Substitutions in a minibinder against a DUF5659 protein

The target is a DUF5659 domain-containing protein from Spirochaetia, possibly one domain of a longer chain.

Target sequence: MEERVITTDLYEGAYYLCRGAQLANVAGKKWNGKIACELTFSSPQMAELQISFFKGEALVNLLTFRRMFGQVHALTYKEKRRCQNILKNGGSL

Starting binder, a helical protein of 91 residues: GEEVTAKDYKVLMEALEKMPPDLLEFLLSQAPKTQKRVIKFLAKFIMLLMNGNDEEVDKEADEFIASLPENDYDLKSKAYGMMMFIDDFLN

Structure prediction before any mutation:
């Protein structure tokens, strides 16, 4: 059974990728006049992964984490560009 | 109209003055050659954003990232961070 977690935290997202979760969605939302990118992760273990992250029990390979953080950052940048182009053209998110 | 001018560098200097300290510290920690490459790109990125040519912005950003060492994940990540900041700064 798949579980889902939504976060805007790139470190949390990179951790989930390190643990084999799938990035199911990246969606920019307007929040307090800015664009916040919501990252949705899916795995049978998402609740367990989230708990381990916030309890400080998240162990990862450093090089893998750096690579995953870069990937999440790239996806966040691209989604932000998409959203800003929509808003620039008078659209709504 | 696709050449970077002194105006674009002036805007970049204003952006750097307001850039989050962690991004600026990272840039300043890089070798002088890398600093020059990033600065030159960011000036062009600003020019393209101000011209409103979104397709060229995205193409140039992808090309710049692809030009960086494949395994330098920190440089790539910080480059994305700087681009995101500048995009916010101009909008």
């Amino acid at each position: 059974m798949e579980e889902r977690v939504i976060t805007t935290d790139l470190y949390e997202g990179a951790y989930y990728l390190c643990r084999g979760a799938q990035l199911a969605n990246v969606a920019g939302k307007k929040w307090n006049g800015k664009i916040a990118c919501e990252l949705t992760f899916s795995s049978p273990q998402m609740a367990e992964l989230q708990i381990s992250f916030f309890k400080g029990e998240a162990l990862v390979n450093l090089l893998t984490f750096r690579r995953m953080f870069g990937q999440v950052h790239a996806l966040t940048y691209k989604e932000k560009r998409r959203c800003q182009n929509i808003l620039k053209n008078g659209g709504s998110l | 109209g696709e050449e970077v001018t002194a105006k674009d560098y002036k805007v970049l200097m204003e952006a750097l003055e307001k850039m989050p300290p962690d991004l600026l510290e990272f840039l300043l920690s890089q070798a002088p050659k890398t600093q020059k490459r990033v600065i030159k790109f960011l000036a062009k990125f600003i020019m393209l954003l101000m011209n409103g040519n979104d397709e060229e912005v995205d193409k140039e950003a992808d090309e710049f990232i692809a030009s960086l060492p494949e395994n330098d994940y920190d440089l790539k990540s910080k480059a994305y961070g700087m681009m995101m900041f500048i995009d916010d700064f101009l909008n």

The site is mostly helical, running from target Leu63 to Lys88, and is rich in arginine and lysine, with aromatic side chains among them. Every structure and outcome here is computed, and no affinity is measured. Substitutions are always in the binder, and each design is compared with the best so far, the working design.

Problem. Consider tyrosine 9 to glutamate with glycine 81 to alanine. Tyr9 has no steady target contact, and Gly81 grazes target His73. Does the pair raise, lower or preserve binding?

Solution. It raises predicted binding, and both substitutions are kept. Their contacts are unchanged and do not explain the gain, though alanine may steady the binder's fifth helix better than flexible glycine.

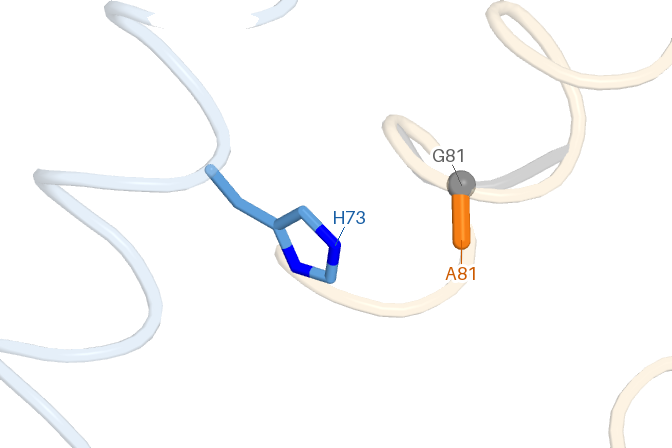
Glycine 81 to alanine beside target His73, with the old side chain gray, the new one orange and target residues blue. Dashes in these pictures mark polar contacts in a single prediction; the description keeps to bonds found in a majority of the models.

Problem. Asp54 forms salt bridges with target Arg81 and Lys88 and rests on Asn85, while Tyr80 lies against target His73, Ala74 and Tyr77. Does changing aspartate 54 to tyrosine and tyrosine 80 to arginine improve complementarity?

Solution. No, predicted binding worsens greatly, and no reliable pose emerges. Removing an acid and adding a base probably suits this positively charged site poorly.

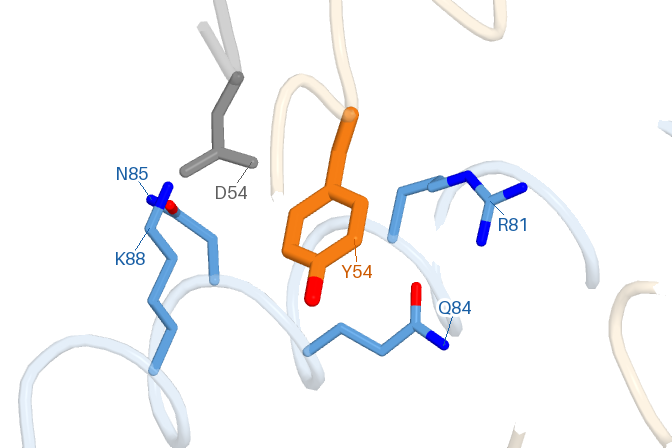
Aspartate 54 to tyrosine near target Arg81, Asn85 and Lys88.

Problem. Lys78 makes no lasting target contact, and Met84 packs against target Thr76 and Tyr77. Would lysine 78 to histidine with methionine 84 to isoleucine disrupt binding?

Solution. No, it enhances predicted binding, and both carry forward. His78 makes no steady contact either, but Ile84 adds target Lys80 to its packing. Binder Ser77 also shifts its hydrogen bonding from target His73 to the backbone of Gly70. The stiffer, branched isoleucine may seat the helix better, although either substitution could be responsible.

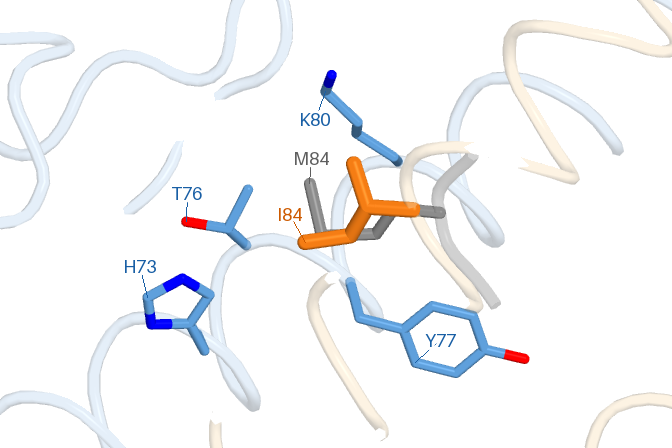
Methionine 84 to isoleucine among target His73, Thr76, Tyr77 and Lys80.

Problem. Asp62 brushes target Lys78, Tyr73 covers target Leu63, Arg66 and Arg67, and Tyr80 and Ile84 flank target Tyr77. Does changing aspartate 62 to glycine, tyrosine 73 to glutamine, tyrosine 80 to methionine and isoleucine 84 to valine leave binding intact?

Solution. No, predicted binding is severely impaired, and the binder's placement becomes uncertain. Losing two rings and shortening a third side chain likely removes too much packing surface.

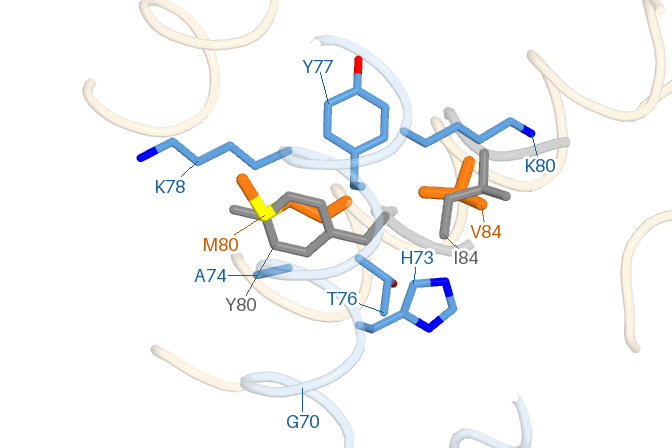
Tyrosine 80 to methionine and isoleucine 84 to valine near target His73, Tyr77 and Lys80.

Problem. Leu49 lightly touches target Arg81, as Ala81 does target His73. Compared with the working design, does leucine 49 to phenylalanine with alanine 81 to glycine improve binding?

Solution. No, predicted binding declines sharply. Phe49 only skims target Arg81 and Lys88, and Gly81 still grazes His73. Binder Ser77 gives up its bond to target Gly70 and returns to His73, suggesting that a bulkier ring or a looser helix shifts the fit.

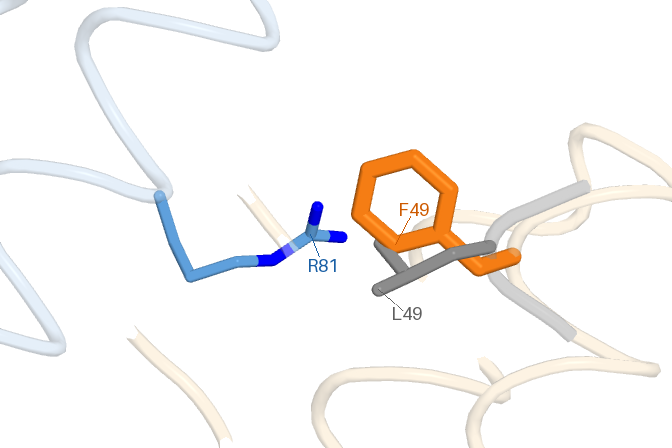
Leucine 49 to phenylalanine beside target Arg81.

Problem. Consider valine 57 to tryptophan, aspartate 58 to glutamine, alanine 81 to leucine and isoleucine 84 to leucine. Val57 packs against target Arg81 and Asp58 pairs with its charge, while Ala81 borders target His73 and Ile84 meets Thr76, Tyr77 and Lys80. Does binding rise, fall or hold?

Solution. Predicted binding falls steeply, with no dependable pose. A lost salt bridge and added bulk are both plausible causes.

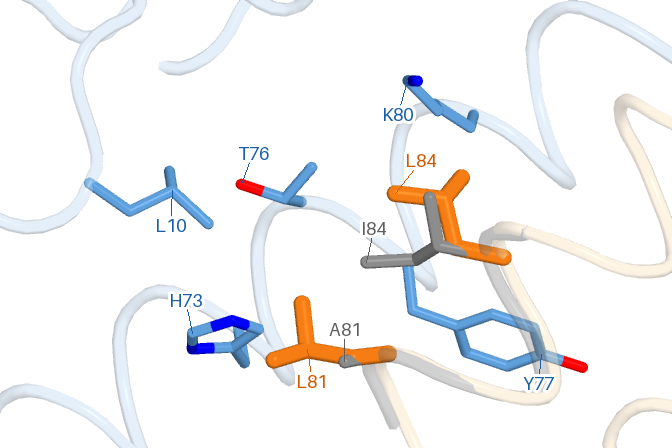
Leucines at 81 and 84, overlaid on the earlier pose, near target His73, Thr76, Tyr77 and Lys80.

Problem. Leu49 and Ala81 just reach target Arg81 and His73, respectively. Does leucine 49 to phenylalanine with alanine 81 to aspartate improve complementarity?

Solution. No, modelled binding is far worse, and the pose is unresolved. Aspartate is a poor helix former and costly to bury, but both designs containing Phe49 fare badly, so the ring may be at fault.

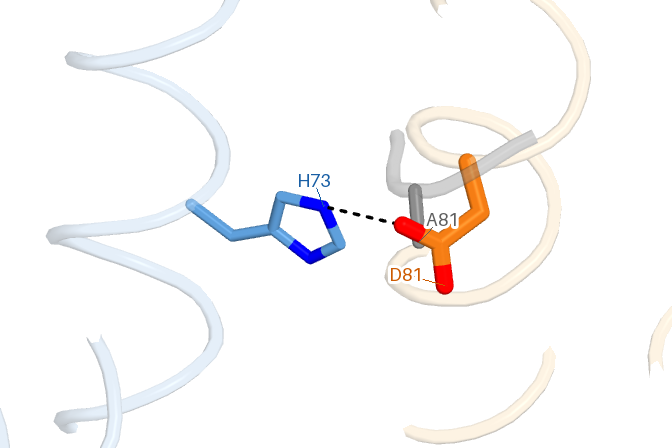
Alanine 81 to aspartate beside target His73.

Problem. Glu9 has no steady target partner, and Ile84 sits against target Thr76, Tyr77 and Lys80. Would glutamate 9 to tyrosine with isoleucine 84 to methionine disrupt binding?

Solution. Yes, predicted binding is weaker, and the working design stands. Tyr9 gains no contact, while Met84 keeps isoleucine's partners and adds target His73, so touching more need not help. Flexible methionine may cost more to fix in place, or position 9 may act indirectly.

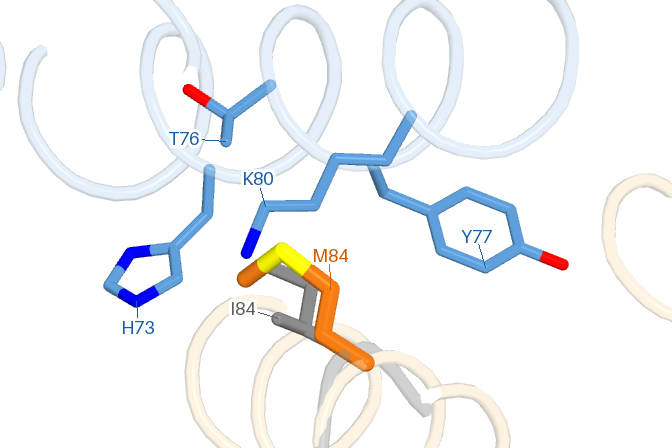
Isoleucine 84 to methionine among target His73, Thr76, Tyr77 and Lys80.

Problem. Ala61 and Tyr80 both press on target Tyr77, and Tyr80 also covers His73 and Ala74. Does alanine 61 to glutamate with tyrosine 80 to valine leave binding intact?

Solution. No, computed binding suffers badly, and no convincing complex forms. Glutamate probably crowds the target's ring with a charge, while valine cannot span the surface that tyrosine covers.

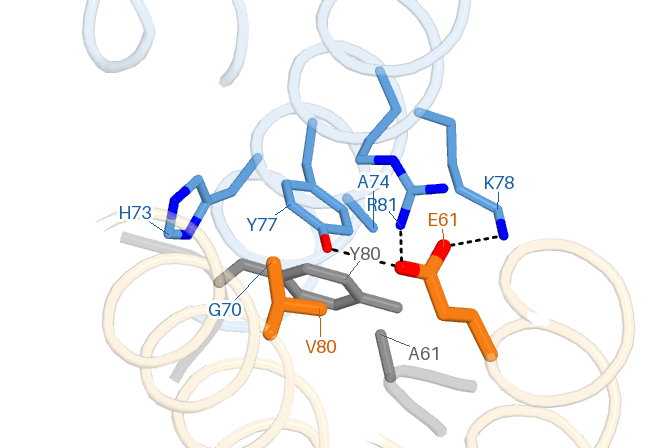
Alanine 61 to glutamate and tyrosine 80 to valine near target His73, Ala74 and Tyr77.

Problem. Ser77 hydrogen-bonds to the backbone of target Gly70, whereas Val11, Leu16 and Met82 have no steady target contacts. Is binding improved by valine 11 to alanine, leucine 16 to phenylalanine, serine 77 to threonine and methionine 82 to alanine?

Solution. Yes, predicted binding improves, and all four join the working design. Thr77 keeps the hydrogen bond and also packs against target Phe69 and His73, while the others still make no steady contact. Threonine's extra methyl group is an attractive explanation, though it is not tested alone.

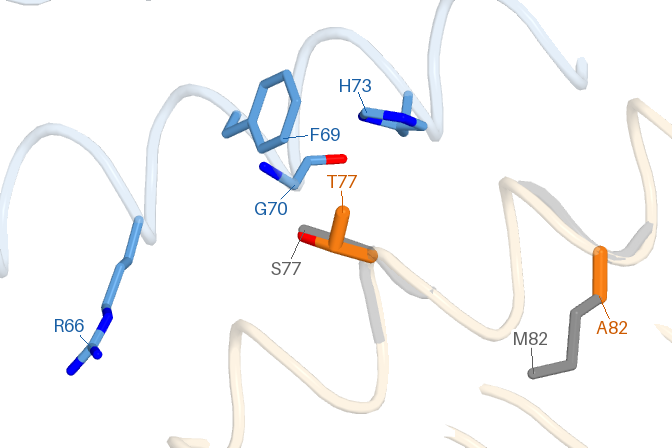
Serine 77 to threonine and methionine 82 to alanine, with target Phe69, Gly70 and His73.

Problem. Consider aspartate 62 to serine with tyrosine 80 to alanine. Asp62 skims target Lys78, and Tyr80 spans target His73, Ala74 and Tyr77. Does this raise, lower or preserve binding?

Solution. It greatly lowers predicted binding, leaving the pose in doubt. Since Asp62 makes so little contact, the hollow left by the tyrosine ring is the likelier cause.

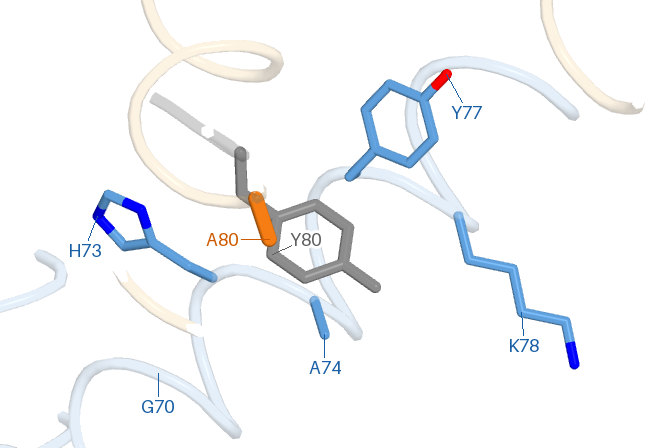
Tyrosine 80 to alanine facing target His73, Ala74 and Tyr77.

Problem. Val57 leans on target Arg81, and Ala81 lightly meets target His73. Does valine 57 to tryptophan with alanine 81 to threonine improve complementarity?

Solution. No, expected binding is much worse, without a trustworthy pose. Both side chains grow, perhaps beyond the room available.

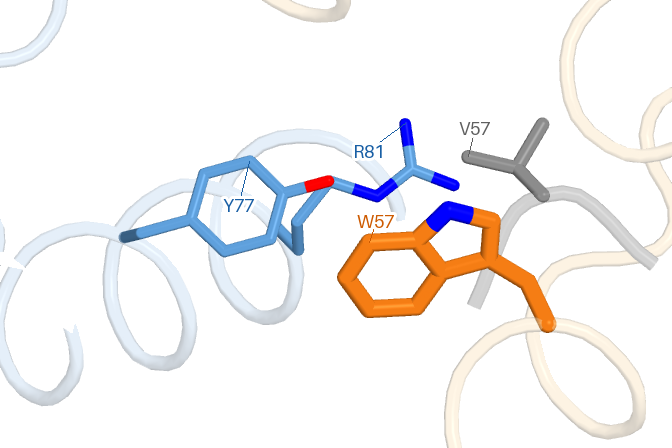
Valine 57 to tryptophan near target Tyr77 and Arg81.

Problem. Asp58 and Asp74 form salt bridges with target Arg81 and Arg66, respectively, and Tyr80 and Ile84 pack around target Tyr77. Would aspartate 58 to tyrosine, aspartate 74 to asparagine, tyrosine 80 to asparagine and isoleucine 84 to leucine disrupt binding?

Solution. Yes, predicted binding is heavily disrupted, and the binder finds no clear position. Two charge pairs and a central ring go together, and any of these losses could matter.

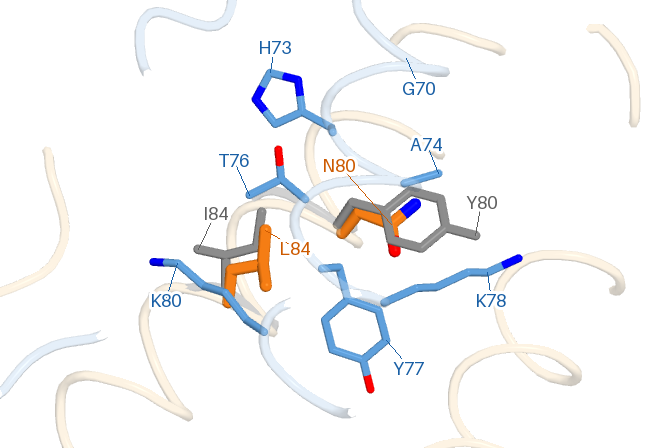
Tyrosine 80 to asparagine and isoleucine 84 to leucine, overlaid on the earlier pose, near target His73, Tyr77 and Lys80.

Problem. Asp54 pairs with target Arg81 and Lys88, and Asp74 with target Arg66. Thr77 bonds to target Gly70, and Ala81 borders target His73. Does aspartate 54 to asparagine, with aspartate 74 to leucine, threonine 77 to isoleucine and alanine 81 to arginine, leave binding intact?

Solution. No, modelled binding drops drastically, with no settled pose. The binder loses two acids and a bonding hydroxyl, and the site probably repels the added arginine.

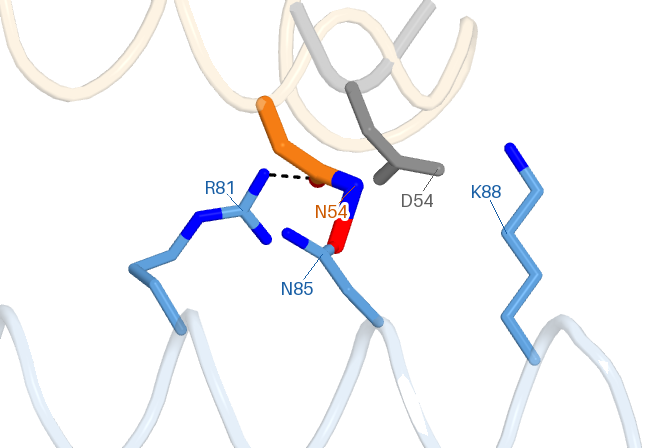
Aspartate 54 to asparagine near target Arg81, Asn85 and Lys88.

Problem. Asp54 engages target Arg81, Asn85 and Lys88, and Val57 lies along that same arginine. Does aspartate 54 to histidine with valine 57 to glutamate improve on the working design?

Solution. No, predicted binding declines greatly, and the pose is unreliable. Net charge is roughly preserved, which suggests that the placement of the acid, or valine's nonpolar packing, matters too.

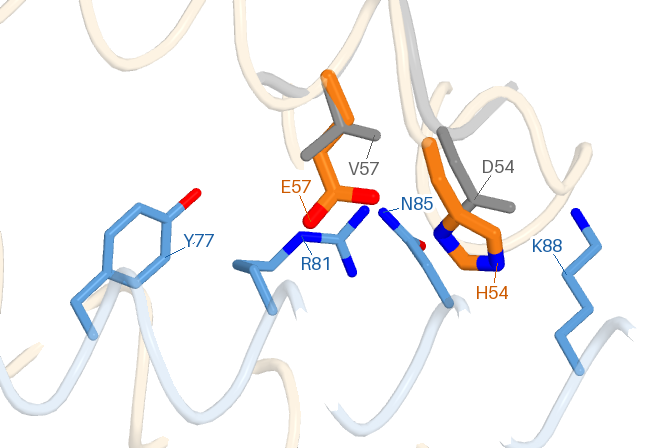
Aspartate 54 to histidine and valine 57 to glutamate, overlaid on the earlier pose, near target Arg81 and Lys88.

Problem. Consider tyrosine 73 to methionine with alanine 81 to lysine. Tyr73 rests on target Leu63, Arg66 and Arg67, and Ala81 brushes target His73. Does binding rise, fall or hold?

Solution. Computed binding falls a long way, and no credible pose remains. Methionine lacks the flat face that suits arginine neighbours, and lysine may be too long and too positive.

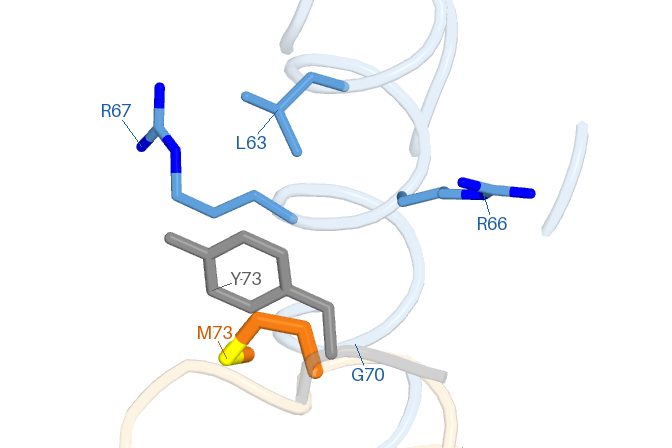
Tyrosine 73 to methionine, overlaid on the earlier pose, near target Leu63, Arg66 and Arg67.

Problem. Phe45, Ala61 and Ile84 surround target Tyr77, while Asp88 has a salt bridge to target Lys80 and a backbone hydrogen bond with Lys34. Does phenylalanine 45 to asparagine, with alanine 61 to methionine, isoleucine 84 to tyrosine and aspartate 88 to tryptophan, improve complementarity?

Solution. No, predicted binding worsens markedly, and the arrangement is uncertain. The changes probably deform the pocket around target Tyr77, besides removing a charge pair.

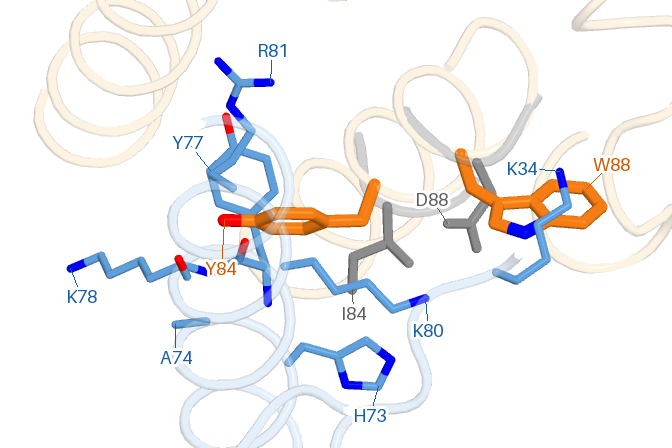
Isoleucine 84 to tyrosine and aspartate 88 to tryptophan, overlaid on the earlier pose, near target Lys34, Tyr77 and Lys80.

Problem. Ser29 has no lasting target contact, and Asn53, in a loop, grazes target Lys88. Would serine 29 to glycine with asparagine 53 to glutamine disrupt binding?

Solution. No, it enhances predicted binding, and both are kept. Neither new residue steadily touches the target, so the contacts leave this gain unexplained.

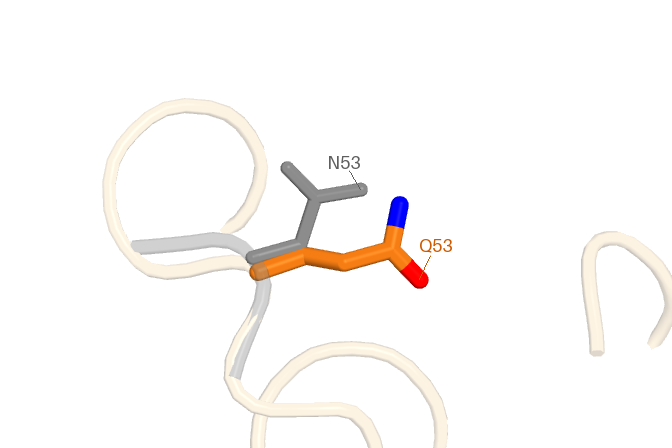
Asparagine 53 to glutamine, with no target residue close enough to draw.

This last design is the best overall, with a confidently modelled interface and far better predicted binding than the start.

Final binder: GEEVTAKDEKALMEAFEKMPPDLLEFLLGQAPKTQKRVIKFLAKFIMLLMNGQDEEVDKEADEFIASLPENDYDLKTHAYAAMIFIDDFLN

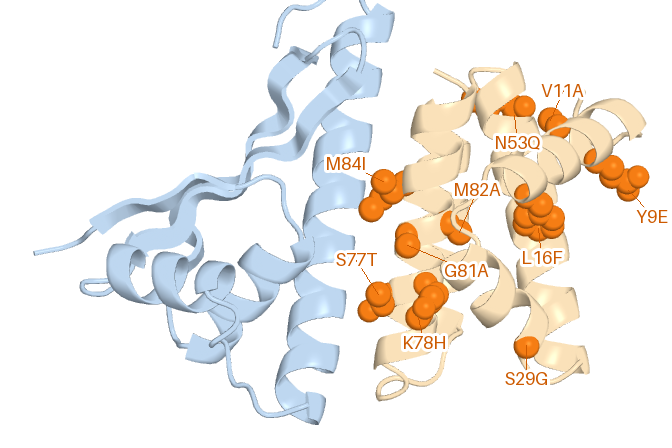
The final complex, with the target pale blue, the binder pale orange and side chains that differ from the start as orange spheres.

What does this target want? Because the substitutions come in groups, each preference is an inference. The predictions favor a mostly nonpolar cradle for target Tyr77, built from binder Phe45, a small Ala61, an aromatic Tyr80, Met83 and a branched Ile84. Along the same target helix, they favor binder Tyr73 against the arginines, Thr77 for its hydroxyl and methyl groups, and a compact Ala81.

They also favor acids facing the target's positive charges: binder Asp54, Asp58 and Asp87 around target Arg81, with Val57 packed alongside, Asp74 opposite target Arg66, and Asp88 opposite target Lys80. The changes they disfavor are removing those acids, replacing either interface tyrosine, bringing positive charge to binder position 80 or 81, and adding bulk at 49, 57, 61 or 81.